An aspartate set in a β-strand, with a phenylalanine close by, marks the site studied here on a bacterial FMN-binding domain-containing protein. All structures and outcomes are computed, and none has been checked by experiment.

Target sequence: MKQLVGDGEIVCWEAYDESGQLIGYAFAKDIPEAVADIPGAEDMDKYQVFGIIDPKEYKIINLDIAIHPEMVKEPWTMDVAEPGFEKQFIGLMVEEVNLSPDGKIDAITDATLSSTWITDGIREKVKEIIKKAKAKPEMS

Starting minibinder, 63 residues: EEIDVYGLAGKIKFETDTSDPVQIFLIAQELIRKEAPKYESRKEVNELKWAAQQLFLKLLNAQ

Structure prediction before any mutation:
């Protein structure tokens, strides 16, 4: 398995099938800790996202959002970690990974901050992956 | 609950003969998603998802 690394940090991993063909870029992204200067945000940190983007168009083809177990407090916050929210990302290009109307993601009712931070974190991670993937091929 | 995730990881490694962290996670994800409708606790499903992601990172860090 090959890693794409930027400045000593792992950006993502190249996923290969049994024939050795690249089938995607897998990533993990911690969604930010509470922002102390935003009221009510201190309980919305500690989401973790696993994802895969395809190698041809960089579309999201797999997404899994989990909440740190100690931070699961209200039922509506769990909706961001469930298929109803997760499936909205499947098939999106990076520029579509924004809340509606700027992109195609509908925020979870009563979880707008969590929806925003997760969506922004995914978009920024996918941008980083695309940048590294496009920079790689020139060394032959 | 944590025991369930570690048991799942061991089962995957024995049954699939793979040590690829991405493949192990994808198998775990599929199993959790198939079993999710059978759980009455959304919190329990989330804990399994979280633990599977921690397993993924642990396997990557061991490489």
């Amino acid at each position: 398995m090959k890693q794409l690394v930027g400045d000593g940090e792992i950006v993502c991993w190249e996923a290969y099938d049994e024939s050795g063909q690249l089938i995607g870029y897998a990533f993990a992204k911690d969604i930010p800790e509470a922002v102390a200067d935003i009221p009510g945000a201190e309980d919305m940190d500690k989401y973790q996202v696993f994802g895969i983007i395809d190698p041809k168009e960089y579309k999201i083809i797999n997404l899994d959002i989990a909440i740190h177990p100690e931070m699961v407090k209200e039922p509506w916050t769990m909706d961001v970690a469930e298929p109803g929210f997760e499936k909205q990302f499947i098939g999106l290009m990076v520029e579509e990974v924004n809340l509606s109307p700027d992109g195609k993601i509908d925020a979870i009712t009563d979880a707008t901050l969590s929806s925003t931070w997760i969506t922004d974190g995914i978009r920024e991670k996918v941008k980083e992956i695309i940048k590294k993937a496009k920079a790689k091929p020139e060394m032959s | 609950e944590e025991i369930d995730v570690y048991g799942l990881a061991g089962k995957i490694k024995f049954e699939t003969d793979t040590s690829d962290p991405v493949q192990i996670f994808l198998i775990a994800q599929e199993l959790i998603r198939k079993e999710a409708p059978k759980y009455e606790s959304r919190k329990e499903v989330n804990e399994l998802k979280w633990a599977a992601q921690q397993l993924f990172l642990k396997l990557l860090n061991a490489q």

The binder meets the target with two helices. Helix 1 lies against target Phe50, Ile52, Asn62 and Asp64, while helix 2 runs from the target's helical patch at Met78, past its Asp64–Pro69 stretch, to its Trp13. All mutations are in the binder. Each candidate is built on and compared with the baseline, the best design so far.

The first candidate is F25V+E47P. Binder Phe25, in helix 1, rests on target Phe50 and Asp64, and binder Glu47, in helix 2, on target Pro69. The pair is predicted to destabilize the complex severely. No reliable binding arrangement emerges. Proline probably disrupts helix 2, and valine offers less surface than phenylalanine, but the two effects cannot be separated.

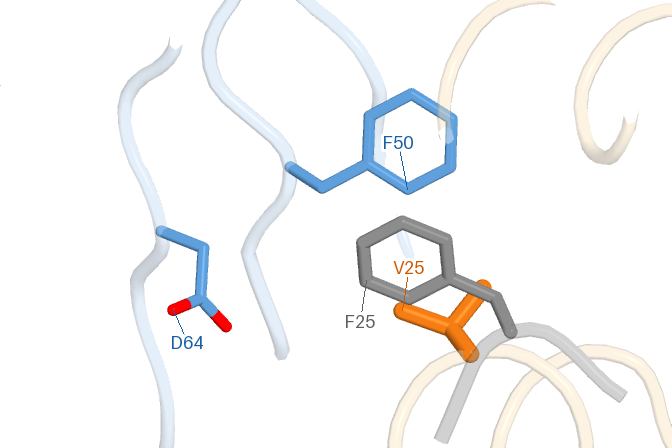
F25V beside target Phe50 and Asp64, with the old side chain gray, the new one orange and target residues blue. Dashes in these pictures mark polar contacts in a single prediction; the text goes by what most predictions agree on, which may be fewer bonds.

E47K+F56A+L60M alters helix 2, where Glu47 touches target Pro69, Phe56 touches target Trp13 and Phe50, and Leu60 touches target Trp13. This candidate may well bind about as tightly as the baseline, by prediction, and is not kept. Binder Ala56 retains only target Phe50, but Met60 reaches target Met1, Trp13 and Phe50, and Lys47 stays on target Pro69. Nonpolar losses and gains may cancel.

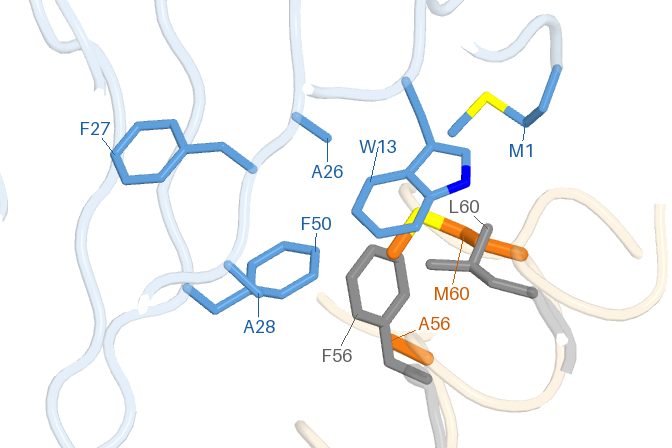
L60M and F56A near target Met1, Trp13 and Phe50.

In D20Y+L26F+R33N, loop residue Asp20 grazes target Met1, and Leu26 lies on target Phe50 and Ile52. Binder Arg33 forms salt bridges with target Asp64 and Glu86 and hydrogen-bonds to the target's Leu63 backbone. Predicted affinity falls. Binder Phe26 covers more surface, but Tyr20 finds no lasting partner and Asn33 only rests on target Pro83. Losing a long cation between acidic groups is the likeliest cost.

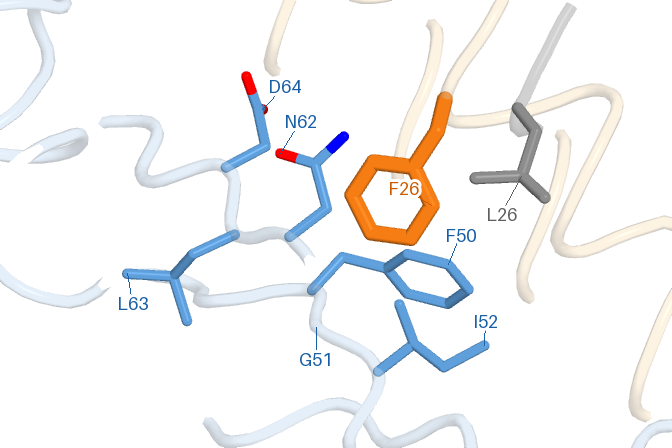
L26F among target Phe50, Ile52, Asn62 and Asp64.

D20N+F56A replaces the Asp20 that brushes target Met1 and the Phe56 that lies on target Trp13 and Phe50. The modelled interaction gains strength, and this candidate becomes the baseline. Binder Asn20 skims target Met1 and Tyr16, Ala56 keeps target Phe50, Leu57 meets target Trp13, and Lys49 adds a salt bridge to target Asp64. Less bulk may let helix 2 settle, although F56A also appeared in a neutral candidate and cannot take the credit alone.

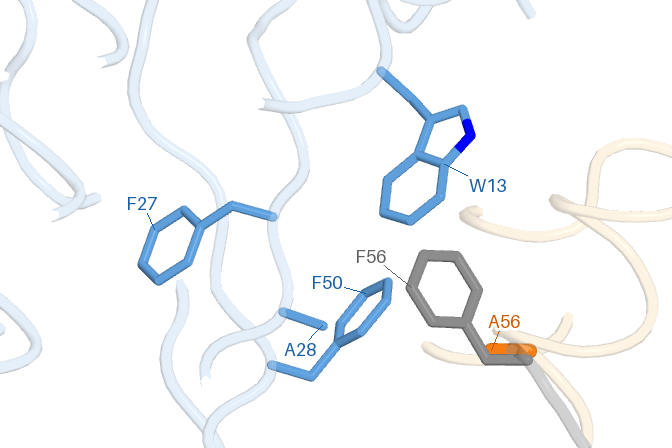
F56A next to target Trp13, Ala28 and Phe50.

Q23E+E40Y+K43E changes Gln23 and Glu40, neither in sustained contact with the target, and Lys43, which lightly touches target Pro69 and Met78. The set is predicted to be favorable for binding and is carried forward. Binder Glu23 and Tyr40 remain off the interface, while Glu43 skirts target Lys73 and Met78. A negative charge may suit the vicinity of that lysine, but no salt bridge forms and the cause remains uncertain.

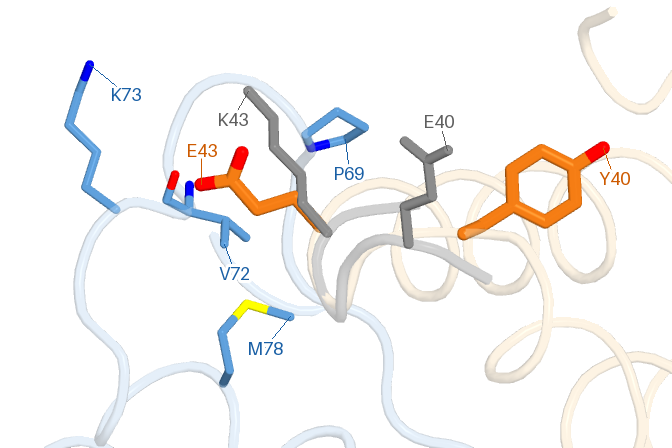
K43E and E40Y with target Pro69, Val72, Lys73 and Met78.

F25I+L26Q+E43I acts on Phe25, against target Phe50 and Asp64, on Leu26, against target Ile52 and Asn62, and on Glu43, at the edge of target Lys73 and Met78. The computed effect on binding is a reduction. Binder Ile43 sits on target Met78, but Ile25 keeps only target Phe50 and Gln26 hardly reaches target Asn62. Binder Gln29 and Arg33 both release target Asp64, suggesting that nonpolar packing helps position helix 1 for these bonds.

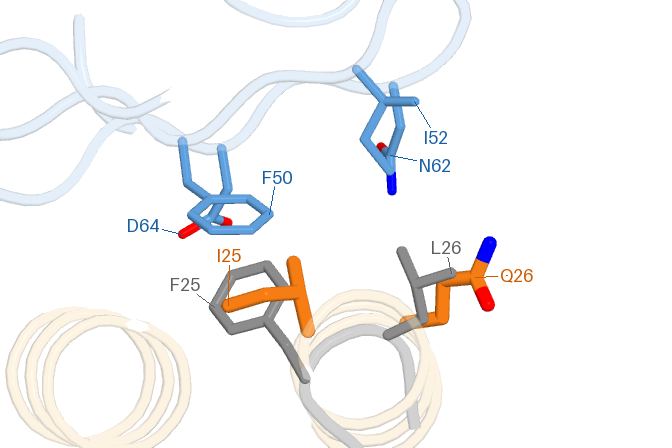
F25I and L26Q facing target Phe50, Ile52, Asn62 and Asp64.

Q53K+A56V lies in helix 2. Binder Gln53 hydrogen-bonds to both side chain and backbone of target Gln48 and Asp64, and like Ala56 it touches target Phe50. The mutations are predicted to destabilize the complex. Binder Val56 keeps its contact, and Lys53 forms a salt bridge with target Asp64 but loses the glutamine's hydrogen bonds. An amide both donates and accepts, whereas lysine only donates, which probably outweighs the charge pairing.

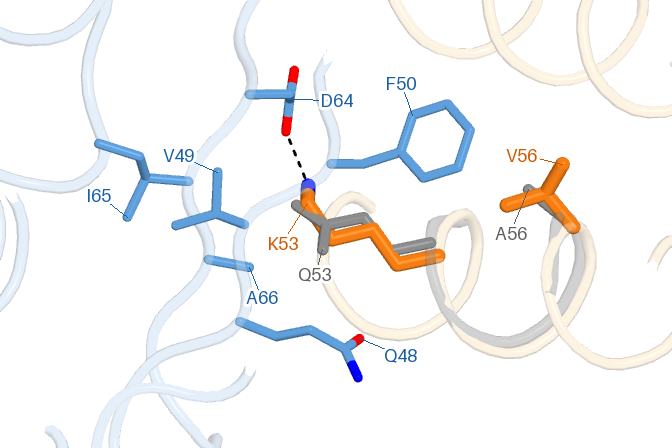
Q53K and A56V near target Gln48, Phe50 and Asp64.

D4F+E30D changes Asp4 in the binder's first strand and Glu30 in helix 1, neither of which holds a contact with the target. The candidate is expected to bind more tightly and becomes the baseline. The new residues also stay clear of the target. Elsewhere, binder Glu43 settles on target Met78, Lys49 gains target Ala66, and Glu47 eases off target Pro69. These small shifts do not clearly explain the gain.

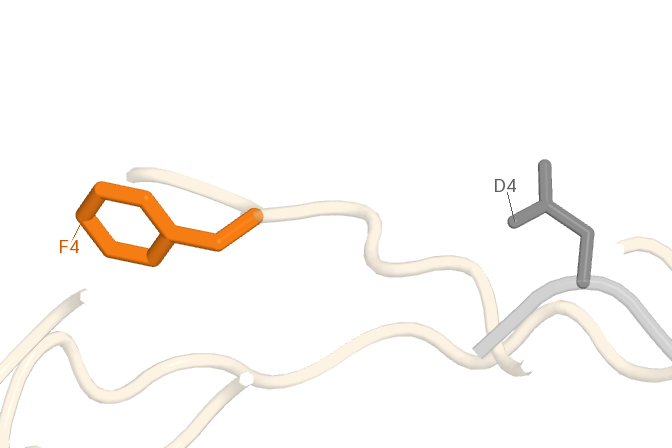
D4F, with the old binder laid onto the new pose and no target residue close enough to draw.

F25M+L57I replaces Phe25, on target Phe50 and Asp64, and Leu57, on target Trp13 and Ala28. Computed affinity goes down. Binder Met25 retains only target Phe50, and Ile57 only target Ala28. Although both remain hydrophobic, shape seems to matter: methionine lacks a flat ring, and isoleucine branches closer to the backbone than leucine.

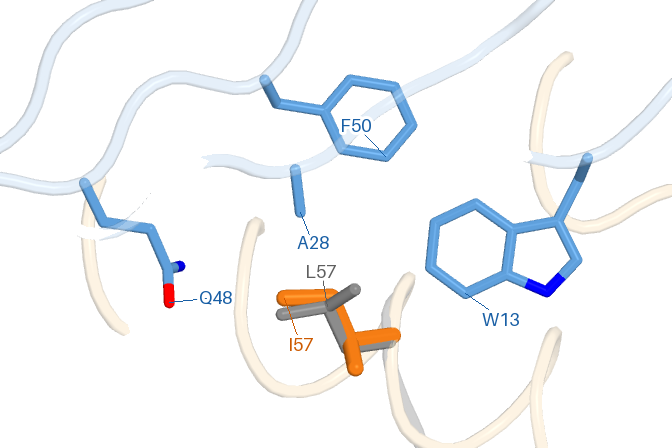
L57I beside target Trp13, Ala28, Gln48 and Phe50.

K49H+W50L alters the middle of helix 2. Binder Lys49 pairs with target Asp64 and Glu86 and hydrogen-bonds to the target backbone at Ile65 and Ala81, while Trp50 covers target Gln48 and Ala66 through Pro69. The predicted interaction loses much of its strength. Binder His49 bonds only to target Asp64, and Leu50 misses target Ile67. The shorter, largely uncharged histidine probably cannot sustain the lysine's network, and the smaller leucine may add to the loss.

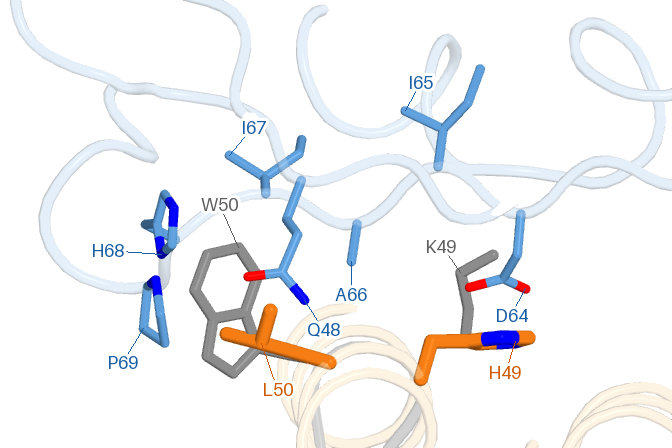
W50L and K49H along target Gln48 and Asp64 through Pro69.

F25G+R33I+A56R changes Phe25, on target Phe50 and Asp64, Arg33, bonded to target Leu63, Asp64 and Glu86, and Ala56, on target Phe50. The combination is predicted to be strongly unfavorable for binding. Binder Arg56 still touches target Phe50, but Gly25 loses contact and Ile33 merely grazes target Pro83. Binder Gln29 and Gln53 also lose side-chain hydrogen bonds to target Asp64. Removing both ring and charge probably loosens helix 1.

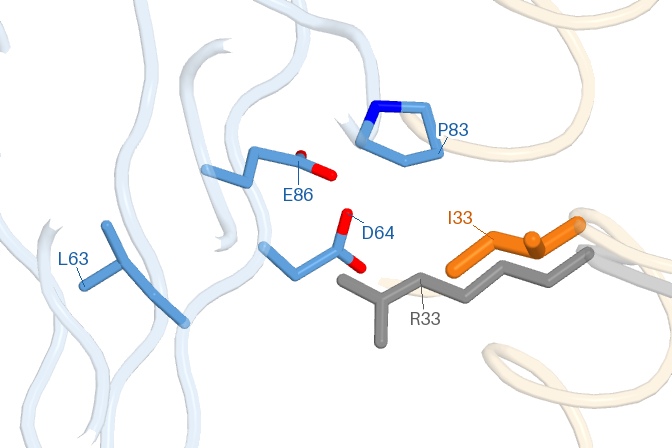
R33I near target Leu63, Asp64, Pro83 and Glu86.

Q29L+N46V replaces two amides: Gln29 hydrogen-bonds to target Asn62 and Asp64, and Asn46 to the backbone of target Ile67. The modelled effect on binding is a large reduction. Binder Leu29 lies against target Asp64, and Val46 against target Ile67, Lys73 and Met78. Neither side chain can hydrogen-bond, so polar target groups are probably covered without a partner. A new salt bridge from binder Glu47 to target Lys73 does not compensate.

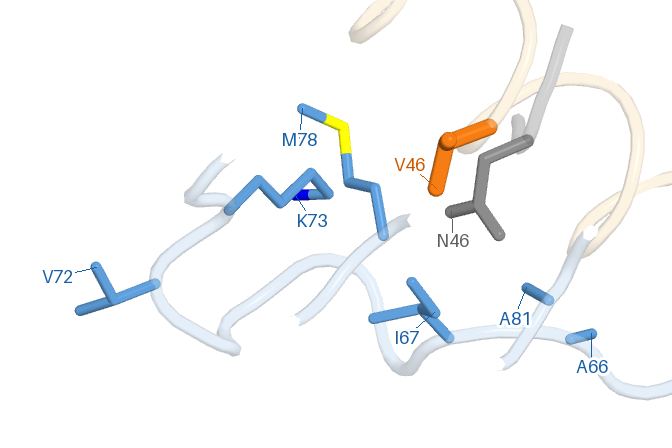
N46V among target Ile67, Lys73 and Met78.

In R42L+Q53E, Arg42 pairs with target Asp79 and Glu82, rests on target Met78 and bonds to the target's Pro75 backbone, while Gln53 links target Gln48 and Asp64. The candidate is predicted to destabilize the complex greatly. Binder Leu42 scarcely reaches target Met78 and Glu82, and Glu53 loses the hydrogen bonds while placing a negative charge beside target Asp64. Both mutations plausibly conflict with this acidic surface.

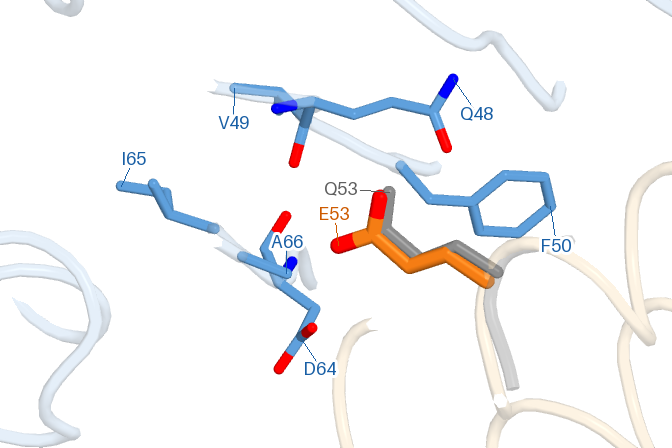
Q53E near target Gln48, Phe50 and Asp64.

E43N+Q53L replaces Glu43, on target Met78, and Gln53, bonded to target Gln48 and Asp64. The candidate is expected to bind far less tightly than the baseline. Binder Asn43 makes only glancing contact with target Lys73 and Met78, and Leu53 rests on target Phe50 and Ala66. Leucine is similar in size to glutamine, so the missing hydrogen bonds are the likelier problem.

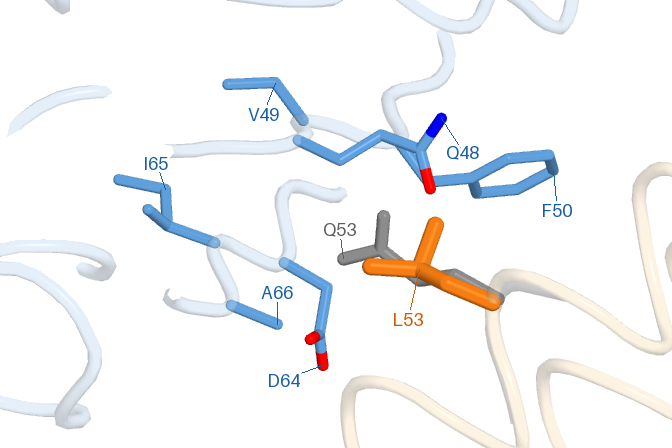
Q53L with target Gln48, Phe50, Asp64 and Ala66.

R33P+L57M+L60S affects both helices. Binder Arg33 holds target Leu63, Asp64 and Glu86, Leu57 touches target Trp13 and Ala28, and Leu60 touches target Met1, Trp13 and Phe50. Predicted affinity drops sharply. The binder has no dependable placement, so new contacts cannot be assigned. Proline removes the charge and may distort helix 1, while serine gives up nonpolar surface.

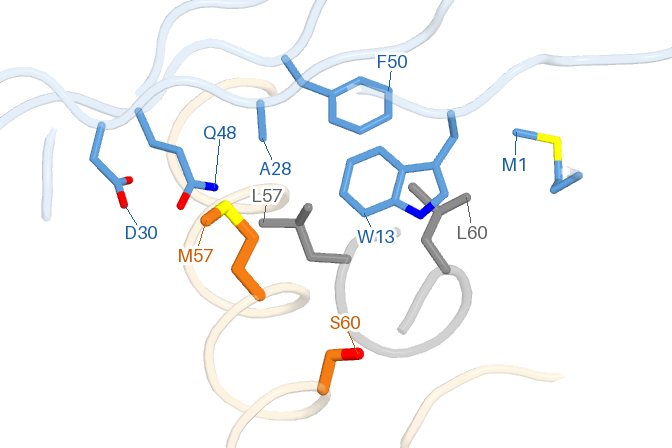
L60S and L57M, laid onto the earlier design's pose, near target Met1, Trp13, Ala28 and Phe50.

E1M+G7Q+Q53H combines mutations at Glu1 and Gly7, both off the interface, with one at Gln53, the partner of target Gln48 and Asp64. The computed interaction loses strength. Binder Met1 and Gln7 make no lasting target contact. Binder His53 packs more widely and still hydrogen-bonds to both target side chains, but not to their backbone, perhaps because the rigid ring cannot match the amide's geometry.

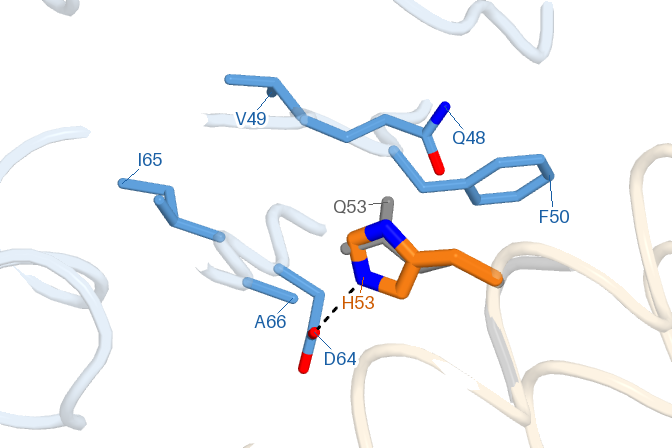
Q53H among target Gln48, Phe50, Asp64 and Ala66.

E47K+Q53H changes Glu47, now only brushing target Pro69, and again Gln53, between target Gln48 and Asp64. The pair is predicted to be unfavorable for binding. Binder Lys47 rests on target Pro69, and His53 again lacks the backbone hydrogen bonds. A similar decline with different accompanying mutations points to the histidine as the probable cause.

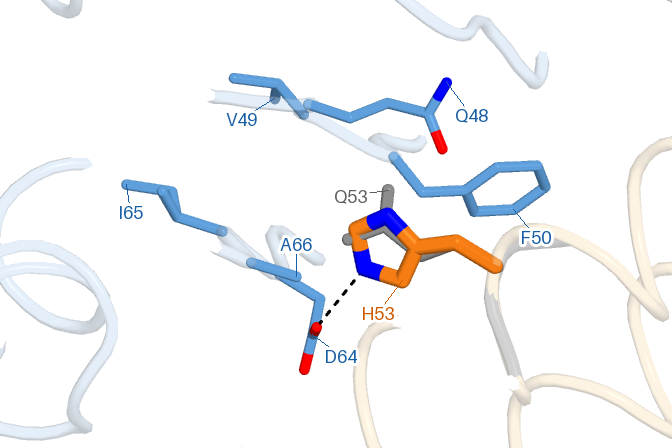
Q53H facing target Gln48, Val49, Phe50 and Asp64 through Ala66.

V22D+Q53K replaces Val22, in helix 1 against target Met1, and Gln53, bonded to target Gln48 and Asp64. The predicted effect on binding is a steep reduction. Binder Asp22 bonds to the target backbone at Met1 and Tyr16, and Lys53 pairs with target Asp64. However, binder Gln29 loses its hydrogen bonds, Phe25 leaves target Asp64, and Glu23 nears the like-charged target Glu18. Helix 1 appears to shift, compounding the loss of the glutamine.

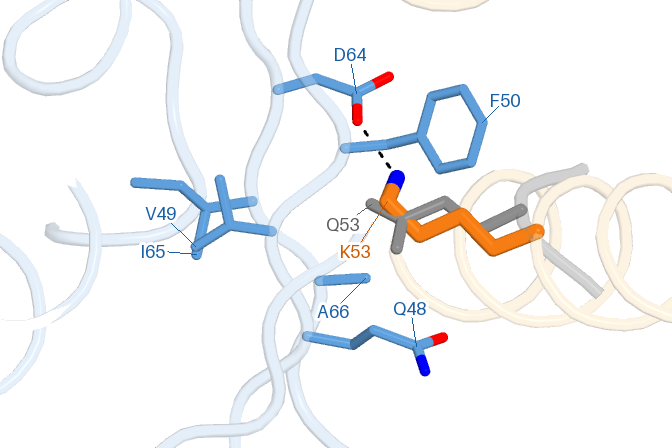
Q53K beside target Gln48, Phe50, Asp64 and Ala66.

R42K+N46M changes Arg42, which engages target Pro75, Met78, Asp79 and Glu82, and Asn46, which bonds to the target's Ile67 backbone. The mutations are predicted to destabilize the complex. Binder Lys42 preserves the salt bridges, and Met46 spreads over target Ile67, Met78, Ala81 and Glu82. Each loses a hydrogen bond to the target backbone, which retained charge and added packing apparently do not replace.

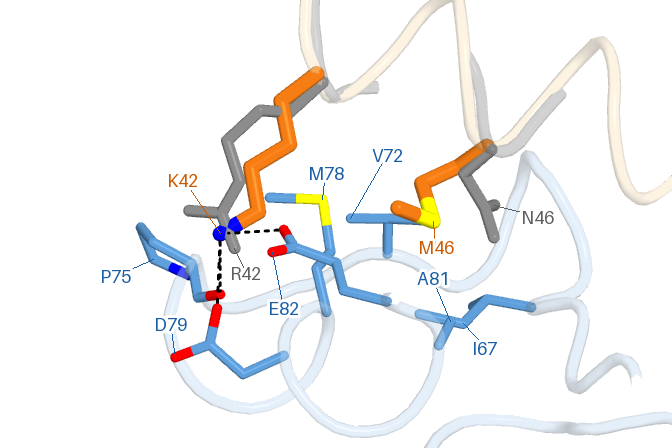
N46M and R42K near target Ile67, Pro75, Met78, Asp79 and Glu82.

The best design is therefore the baseline carrying D4F+D20N+Q23E+E30D+E40Y+K43E+F56A. Its interface is confidently modelled, and its predicted binding is far better than that of the starting design.

Final sequence: EEIFVYGLAGKIKFETDTSNPVEIFLIAQDLIRKEAPKYYSREEVNELKWAAQQLALKLLNAQ

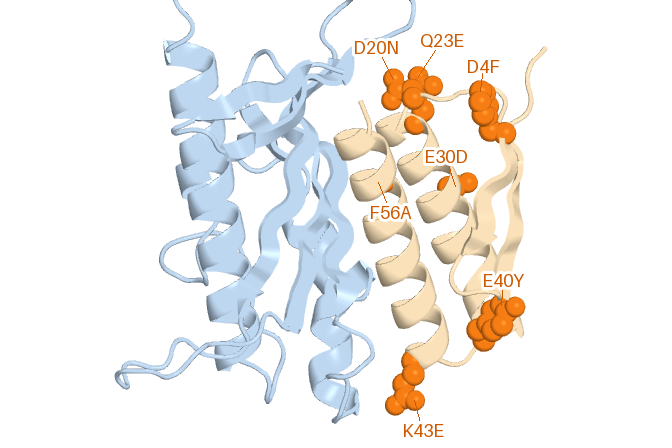
The final complex, with the target pale blue, the binder pale orange and side chains that differ from the start as orange spheres.

The predictions favor a polar network centered on target Asp64, although every candidate combines mutations and individual contributions are inferred. Glutamine suits binder position 53, bonding to the side chains and backbone of target Gln48 and Asp64; candidates with lysine, histidine, glutamate or leucine there all fare worse. Amides also suit binder position 29, facing target Asn62 and Asp64, and position 46, facing the target's Ile67 backbone. Long cations belong opposite the acidic groups: binder Arg33 and Lys49 at target Asp64 and Glu86, and Arg42 at target Asp79 and Glu82.

Around this network, the predictions favor fitted nonpolar side chains: binder Phe25 on target Phe50, Leu26 on target Ile52, Trp50 across target Ala66 through Pro69, and Leu57 and Leu60 on target Trp13, with alanine sufficient at binder position 56. The gains come with mutations at the rim or away from the interface that leave this core intact. The predictions argue against proline in the binding helices, negative charge beside target Asp64, and trading hydrogen bonds, especially those to the target backbone, for extra packing.